How can a small protein grip a surface where oily side chains lie among acidic and basic ones? It has to cover the nonpolar groups without leaving charges cut off from both water and a partner. That is the problem at this site on DNA polymerase III from Bifidobacterium.

Target sequence, possibly a single domain: MDDTLLLWVDVETTGLDPSHGAILEIGMRWTDTRLDRLDGGFSTPVAYAGPVDGFIERMHGPNGLLAACARPGAPTSDEAARLARAYVASRLSDGVRVLAAGASVRFDRDWLDTRMPGVLSGVHHRSLDVSALDEVARMWAPLTWAARPERTTDHRVDSRLDDELRLAAYYRDAFRGGVAYVG

Starting minibinder, 65 residues: VTSFPDNFDLKAAADAVRSIDDPDALERMLAQFDPDDLDGYARGLYDFIKKQLPELRARQRRARR

Structure prediction before any mutation:
Amino acid sequence: MDDTLLLWVDVETTGLDPSHGAILEIGMRWTDTRLDRLDGGFSTPVAYAGPVDGFIERMHGPNGLLAACARPGAPTSDEAARLARAYVASRLSDGVRVLAAGASVRFDRDWLDTRMPGVLSGVHHRSLDVSALDEVARMWAPLTWAARPERTTDHRVDSRLDDELRLAAYYRDAFRGGVAYVG
Amino acid sequence: VTSFPDNFDLKAAADAVRSIDDPDALERMLAQFDPDDLDGYARGLYDFIKKQLPELRARQRRARR
């Protein structure tokens, strides 16, 4: 029985300050610690009719997210939060530790905790941040770091989650390539 | 600084800014920007850095008391 699951998280936002603005898209994926997906995942754009400044236009105009947030069927922030909460709650149980995972995942946790409080309730305070693996590799294994997979630039949650899992699997395989004694 | 490339990692930049507790370091960062000629990414980061500065200086003053 697995005692740790990973909840991979990405949000796309109207800006960088979670105390001002809105979440425009949420993506989440359950995996085990071997990085195998446990289901089809969850993602949704979030309805947005607020101001569009240069940051929002540059980040989310060309990638189609702004248009998706404007569609009549896009869930409201409250609806998206309920759906995200249901996805998270589906695998919470006694004796299972859940780590939030992602790239710079503190950013995503801060936005979710601020704008959709309760969605991450029950998720452990520690995180698996693949950006920390990047920094470790840059300092201690620069050839491993140089060979890492490239990121997409489209700023959509499904692509970002694919990038995060690909990078995590790359470093997992690199660590396994180093011989370890049985402990 | 007036712009950033499309592949600039804005989340990492925001986390780095949030982790800085030295207001002089933030002021040095702001000095790299040209505030009259900022594109959307650069304006977003500039505004975020600028917002952090008064809060850090207020904490610094309280900690000295």

All structures and binding changes here come from computation on predicted interfaces, not from measurement. Each step alters the binder and is compared with the best design so far.

## Step 1: Position 15

What does asparagine in place of Asp15 do in helix 1?

Result: The variant is predicted to bind far better, and the replacement is kept. The starting design has no reliable placement, whereas Asn15 hydrogen-bonds to the target's backbone at Ser104 and Phe107 and rests against Arg106 and Phe107. A neutral amide can donate hydrogen bonds, which probably suits this backbone better than a carboxylate does.

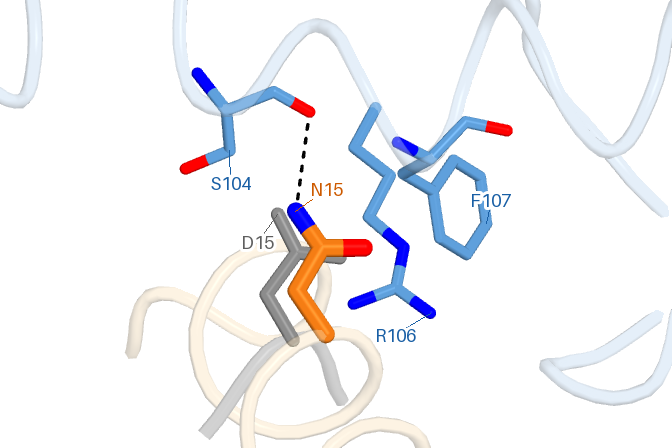
Asparagine (orange) in place of Asp15 (gray), with target Ser104, Arg106 and Phe107 in blue. Dashes in these pictures mark polar contacts in a single prediction; the discussion ignores those that don't recur across predictions.

## Step 2: Position 5

How does aspartate in place of Pro5 fare in the opening loop?

Result: It scores far below the best design so far and is dropped. Pro5 only grazes target Arg58, yet the variant cannot be placed reliably. Contacts do not explain this; proline's rigidity may help shape the loop.

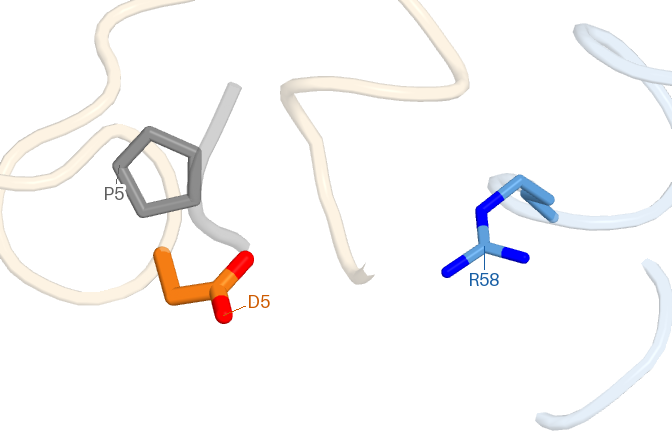
Aspartate in place of Pro5, with target Arg58.

## Step 3: Position 10

What follows from phenylalanine in place of Leu10, in helix 1?

Result: Binding is more likely, by the model, so Phe10 stays. Leucine lies against target Leu16 and Phe55; the larger ring also reaches Met59, probably covering this oily patch more fully. Elsewhere, binder Arg18 gains contact with target Pro18, and binder Tyr41 meets target Phe55 while losing a hydrogen bond to His155.

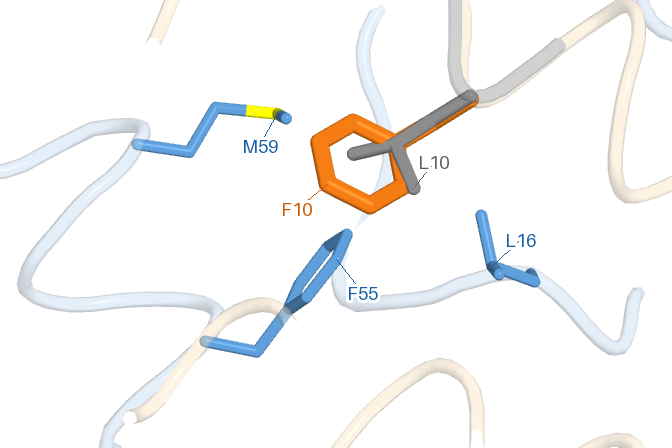
Phenylalanine in place of Leu10, with target Leu16, Phe55 and Met59.

## Step 4: Position 41

What about serine in place of Tyr41, in helix 3?

Result: Predicted binding is far worse, and tyrosine remains. Its ring sits against target Phe55, Arg58 and Met59, while the serine variant has no dependable fit. Serine retains a hydroxyl but presumably lacks the bulk to cover that surface.

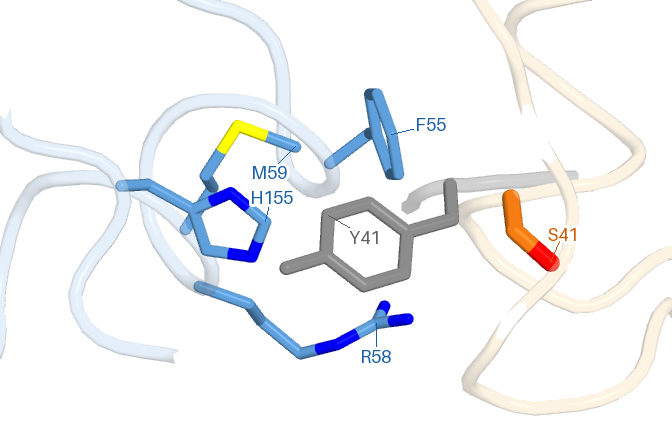
Serine in place of Tyr41, with target Phe55, Arg58, Met59 and His155.

## Step 5: Position 11

How does histidine in place of Lys11, in helix 1, compare?

Result: It scores below the lysine design and is set aside. Lysine forms salt bridges with target Asp10 and Asp108, hydrogen-bonds to the Val11 backbone and lies along Phe107, though close to positively charged Arg160. Histidine keeps the Phe107 contact and hydrogen-bonds to Arg160, which apparently cannot make up for the lost salt bridges. Binder Leu45 also loses its packing against target Leu16.

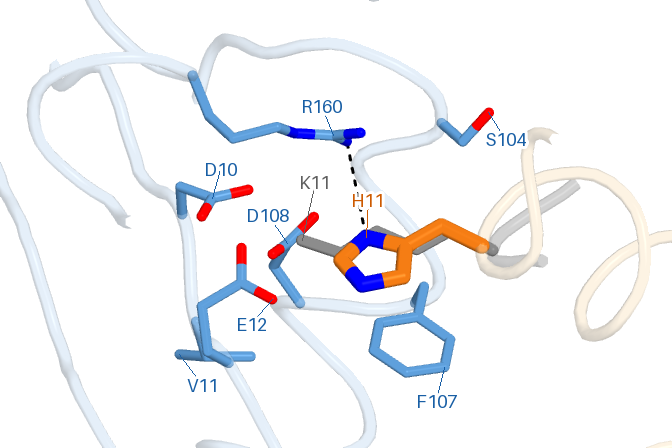
Histidine in place of Lys11, with target residues including Asp10, Phe107, Asp108 and Arg160.

## Step 6: Position 40

What happens with proline in place of Gly40, where helix 3 begins?

Result: This design is predicted to bind better and is carried forward. Glycine only brushes target Gly54 and Phe55, whereas proline settles against Gly54 and Arg58, although binder Leu45 loses its packing against target Leu16. Proline is often comfortable at a helix's start and may add both surface and rigidity.

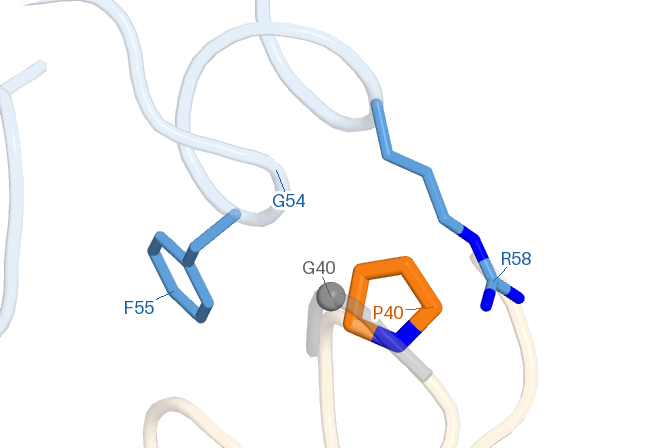
Proline in place of Gly40, with target Gly54, Phe55 and Arg58.

## Step 7: Positions 15 and 45

What comes of glutamate in place of Asn15, together with serine in place of Leu45 in helix 3?

Result: The pair scores far below the best design so far and is discarded. Asn15 bonded to the target's backbone and Leu45 skimmed target Leu16; now no placement is convincing. An acid at position 15 echoes the starting design and is the likelier cause, but neither replacement is tested alone.

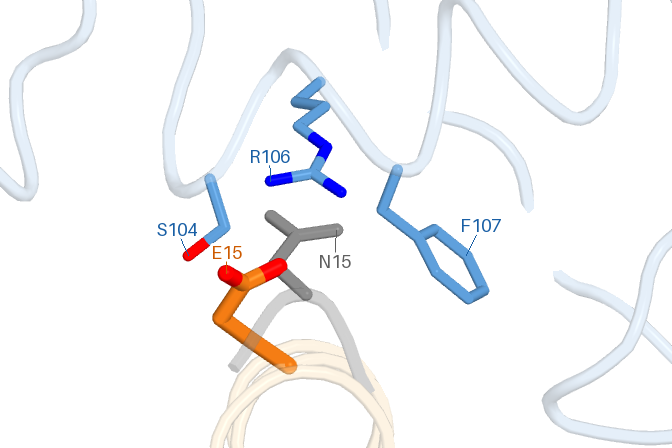
Glutamate in place of Asn15, with target Ser104, Arg106 and Phe107.

## Step 8: Positions 4 and 51

How do leucine in place of Phe4, in the opening loop, and alanine in place of Lys51, in helix 3, fare together?

Result: The design is more likely to bind, by the model, and both are kept. Position 4 retains its backbone hydrogen bond to target Arg58. Alanine gives up lysine's hydrogen bond and packing with target His20, and binder Asp6 loses a backbone hydrogen bond to target His155. These contacts do not explain the gain, and neither replacement can take sole credit.

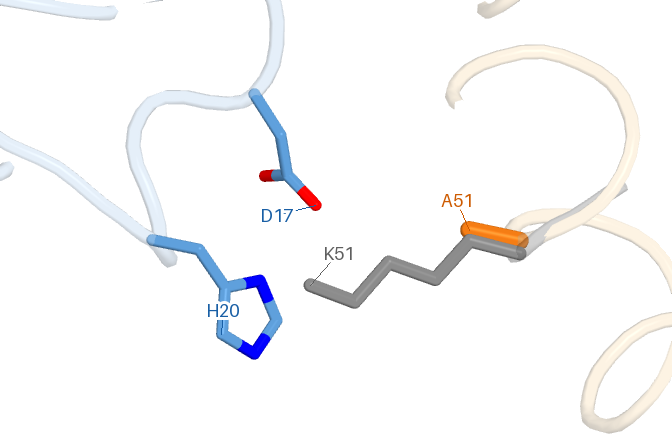
Alanine in place of Lys51, with target Asp17 and His20.

## Step 9: Positions 9 and 48

What about isoleucine in place of Asp9, just before helix 1, with tryptophan in place of Phe48 in helix 3?

Result: The variant is predicted to bind far worse, so neither is adopted. Asp9 lightly touched target Ser104, and Phe48 rested on target Leu16 and Asp17; the new complex is too uncertain to interpret. The lost aspartate, the bulkier ring or both could be responsible.

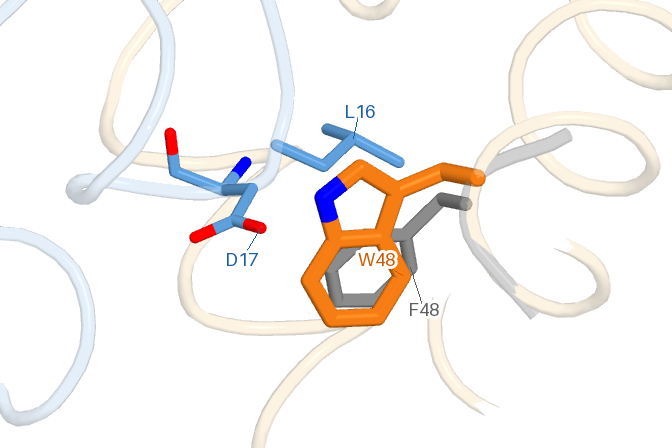
Tryptophan in place of Phe48, overlaid on the earlier design's pose, with target Leu16 and Asp17.

## Step 10: Position 11

What does tyrosine in place of Lys11 do?

Result: Binding is far less likely, by the model, and lysine stays. The variant has no trustworthy placement. Like histidine, tyrosine lacks lysine's flexible, positively charged arm, suggesting that pairing with target Asp10 and Asp108 matters here.

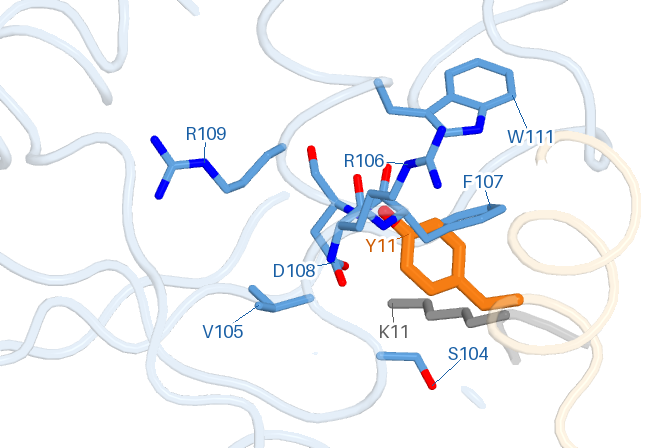
Tyrosine in place of Lys11, overlaid on the earlier design's pose, with target residues including Phe107 and Asp108.

## Step 11: Position 40

How does histidine in place of Pro40 compare?

Result: It scores far below proline, which is retained. Both contact target Gly54, but binder Leu4 loses its backbone hydrogen bond to target Arg58. With glycine also behind proline, a compact, rigid residue seems to suit this position.

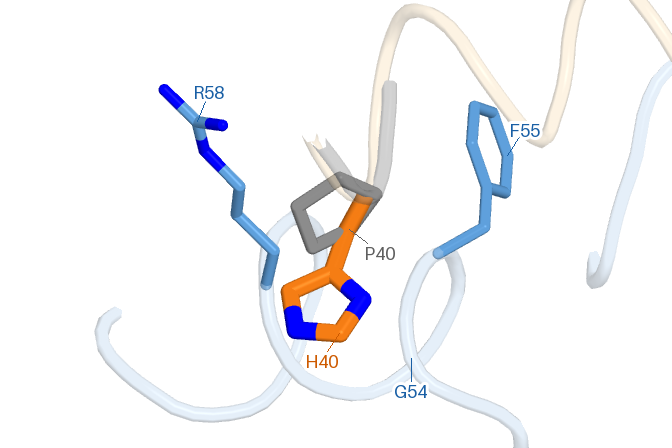
Histidine in place of Pro40, with target Gly54, Phe55 and Arg58.

## Step 12: Position 18

What happens with methionine in place of Arg18, in helix 1?

Result: Predicted binding is about the same, and arginine stays. Arginine leans on target Pro18 and forms a salt bridge with Asp110, while methionine merely grazes target Asp17. The lost contacts would suggest a cost, so this salt bridge may contribute little overall.

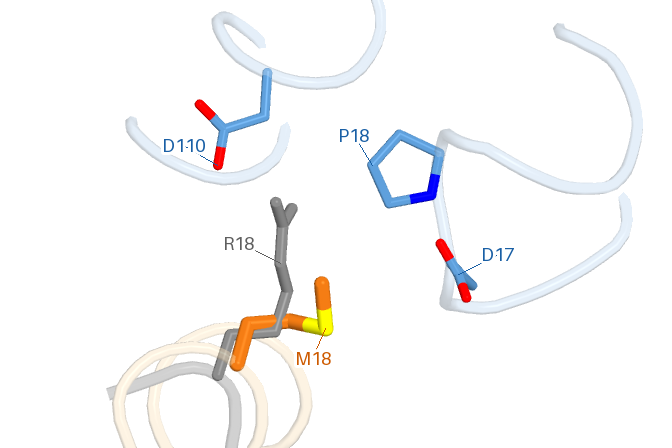
Methionine in place of Arg18, with target Asp17, Pro18 and Asp110.

## Step 13: Position 48

What follows from arginine in place of Phe48?

Result: The design is predicted to bind far worse and is dropped. Phenylalanine covers target Leu16 and Asp17, whereas the arginine variant finds no reliable fit. Despite the nearby acid, a nonpolar ring appears more useful than a positive charge.

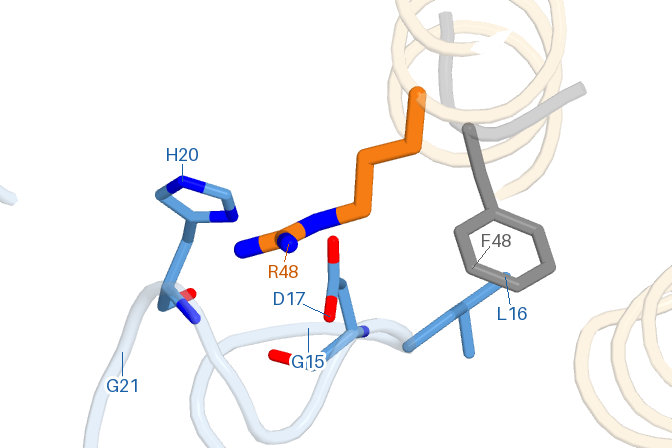
Arginine in place of Phe48, overlaid on the earlier design's pose, with target residues including Leu16, Asp17 and His20.

## Step 14: Position 7

How does aspartate in place of Asn7 fare in the opening loop?

Result: The two score about level, and asparagine remains. Each only skims target Thr153, so the added charge probably has little to act on.

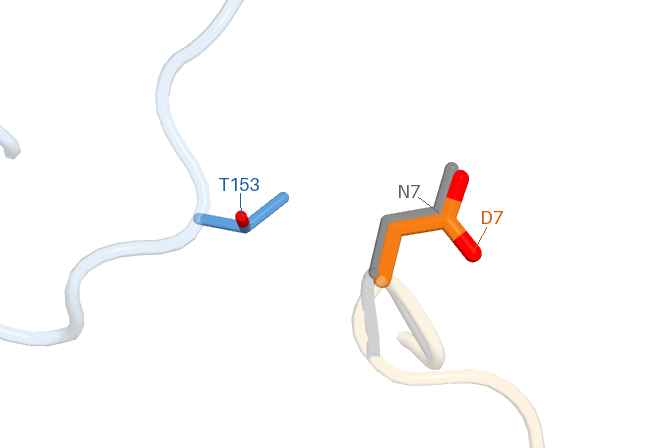
Aspartate in place of Asn7, with target Thr153.

## Step 15: Positions 4 and 10

What comes of aspartate in place of Leu4, together with leucine in place of Phe10?

Result: This pair is far less likely to bind, by the model, and is discarded. Target Arg58 loses its hydrogen bond to binder position 4 and its salt bridge with binder Asp6, and Leu10 falls short of target Met59. Binder Arg18 leaves target Pro18, while binder Leu45 regains packing against target Leu16. Step 3 suggests that Leu10 contributes to the drop, but its share is unknown.

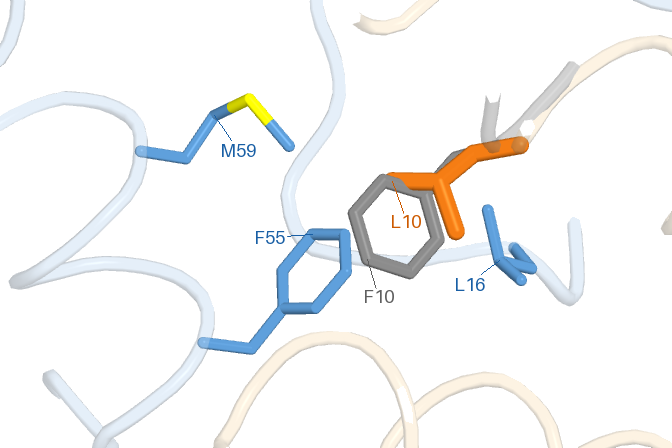
Leucine in place of Phe10, with target Leu16, Phe55 and Met59.

## Step 16: Position 9

What does glutamate in place of Asp9 do?

Result: It scores far below the best design so far and is not kept. Aspartate hardly meets target Ser104, yet a longer side chain of the same charge leaves the binder's placement uncertain. Target contacts offer no explanation; aspartate may cap the start of helix 1, a role that isoleucine in step 9 could not fill either.

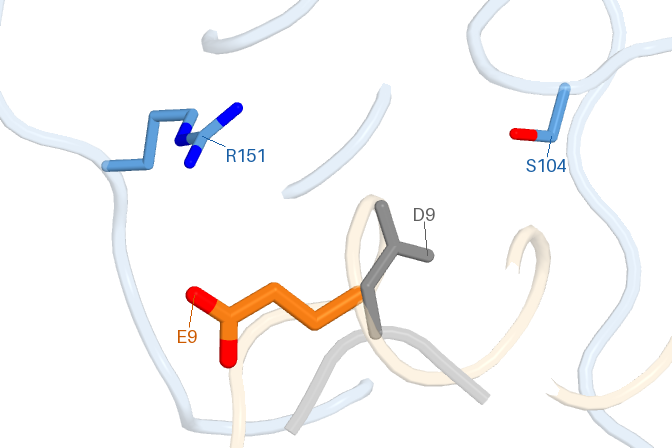
Glutamate in place of Asp9, with target Ser104 and Arg151.

## What the predictions favor

The overall best is the design from step 8, carrying Leu4, Phe10, Asn15, Pro40 and Ala51. It is predicted to bind far better than the start.

Final sequence: VTSLPDNFDFKAAANAVRSIDDPDALERMLAQFDPDDLDPYARGLYDFIKAQLPELRARQRRARR

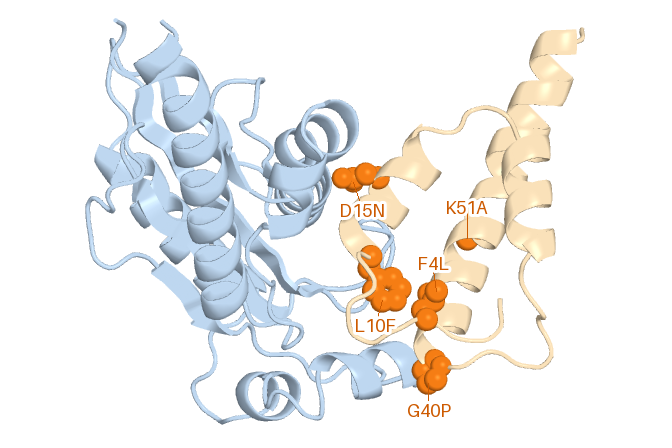
The final complex, with the target pale blue, the binder pale orange and side chains that differ from the start as orange spheres.

The predictions favor aromatic rings at binder positions 10, 41 and 48, covering target Leu16, Phe55 and Met59. They also favor two polar anchors: lysine at 11 for target Asp10 and Asp108, and a neutral amide at 15 for the target's backbone. Proline suits position 40, near target Arg58, which is held by the binder's Leu4 backbone and by salt bridges from Asp6 and Asp39.

Binder positions 7 and 18 tolerate the replacements tried. The model disfavors an acid at 15, histidine or tyrosine at 11, histidine at 40, serine at 41 and arginine at 48. It also favors leaving the binder's Pro5 and Asp9 alone, however little they touch the target.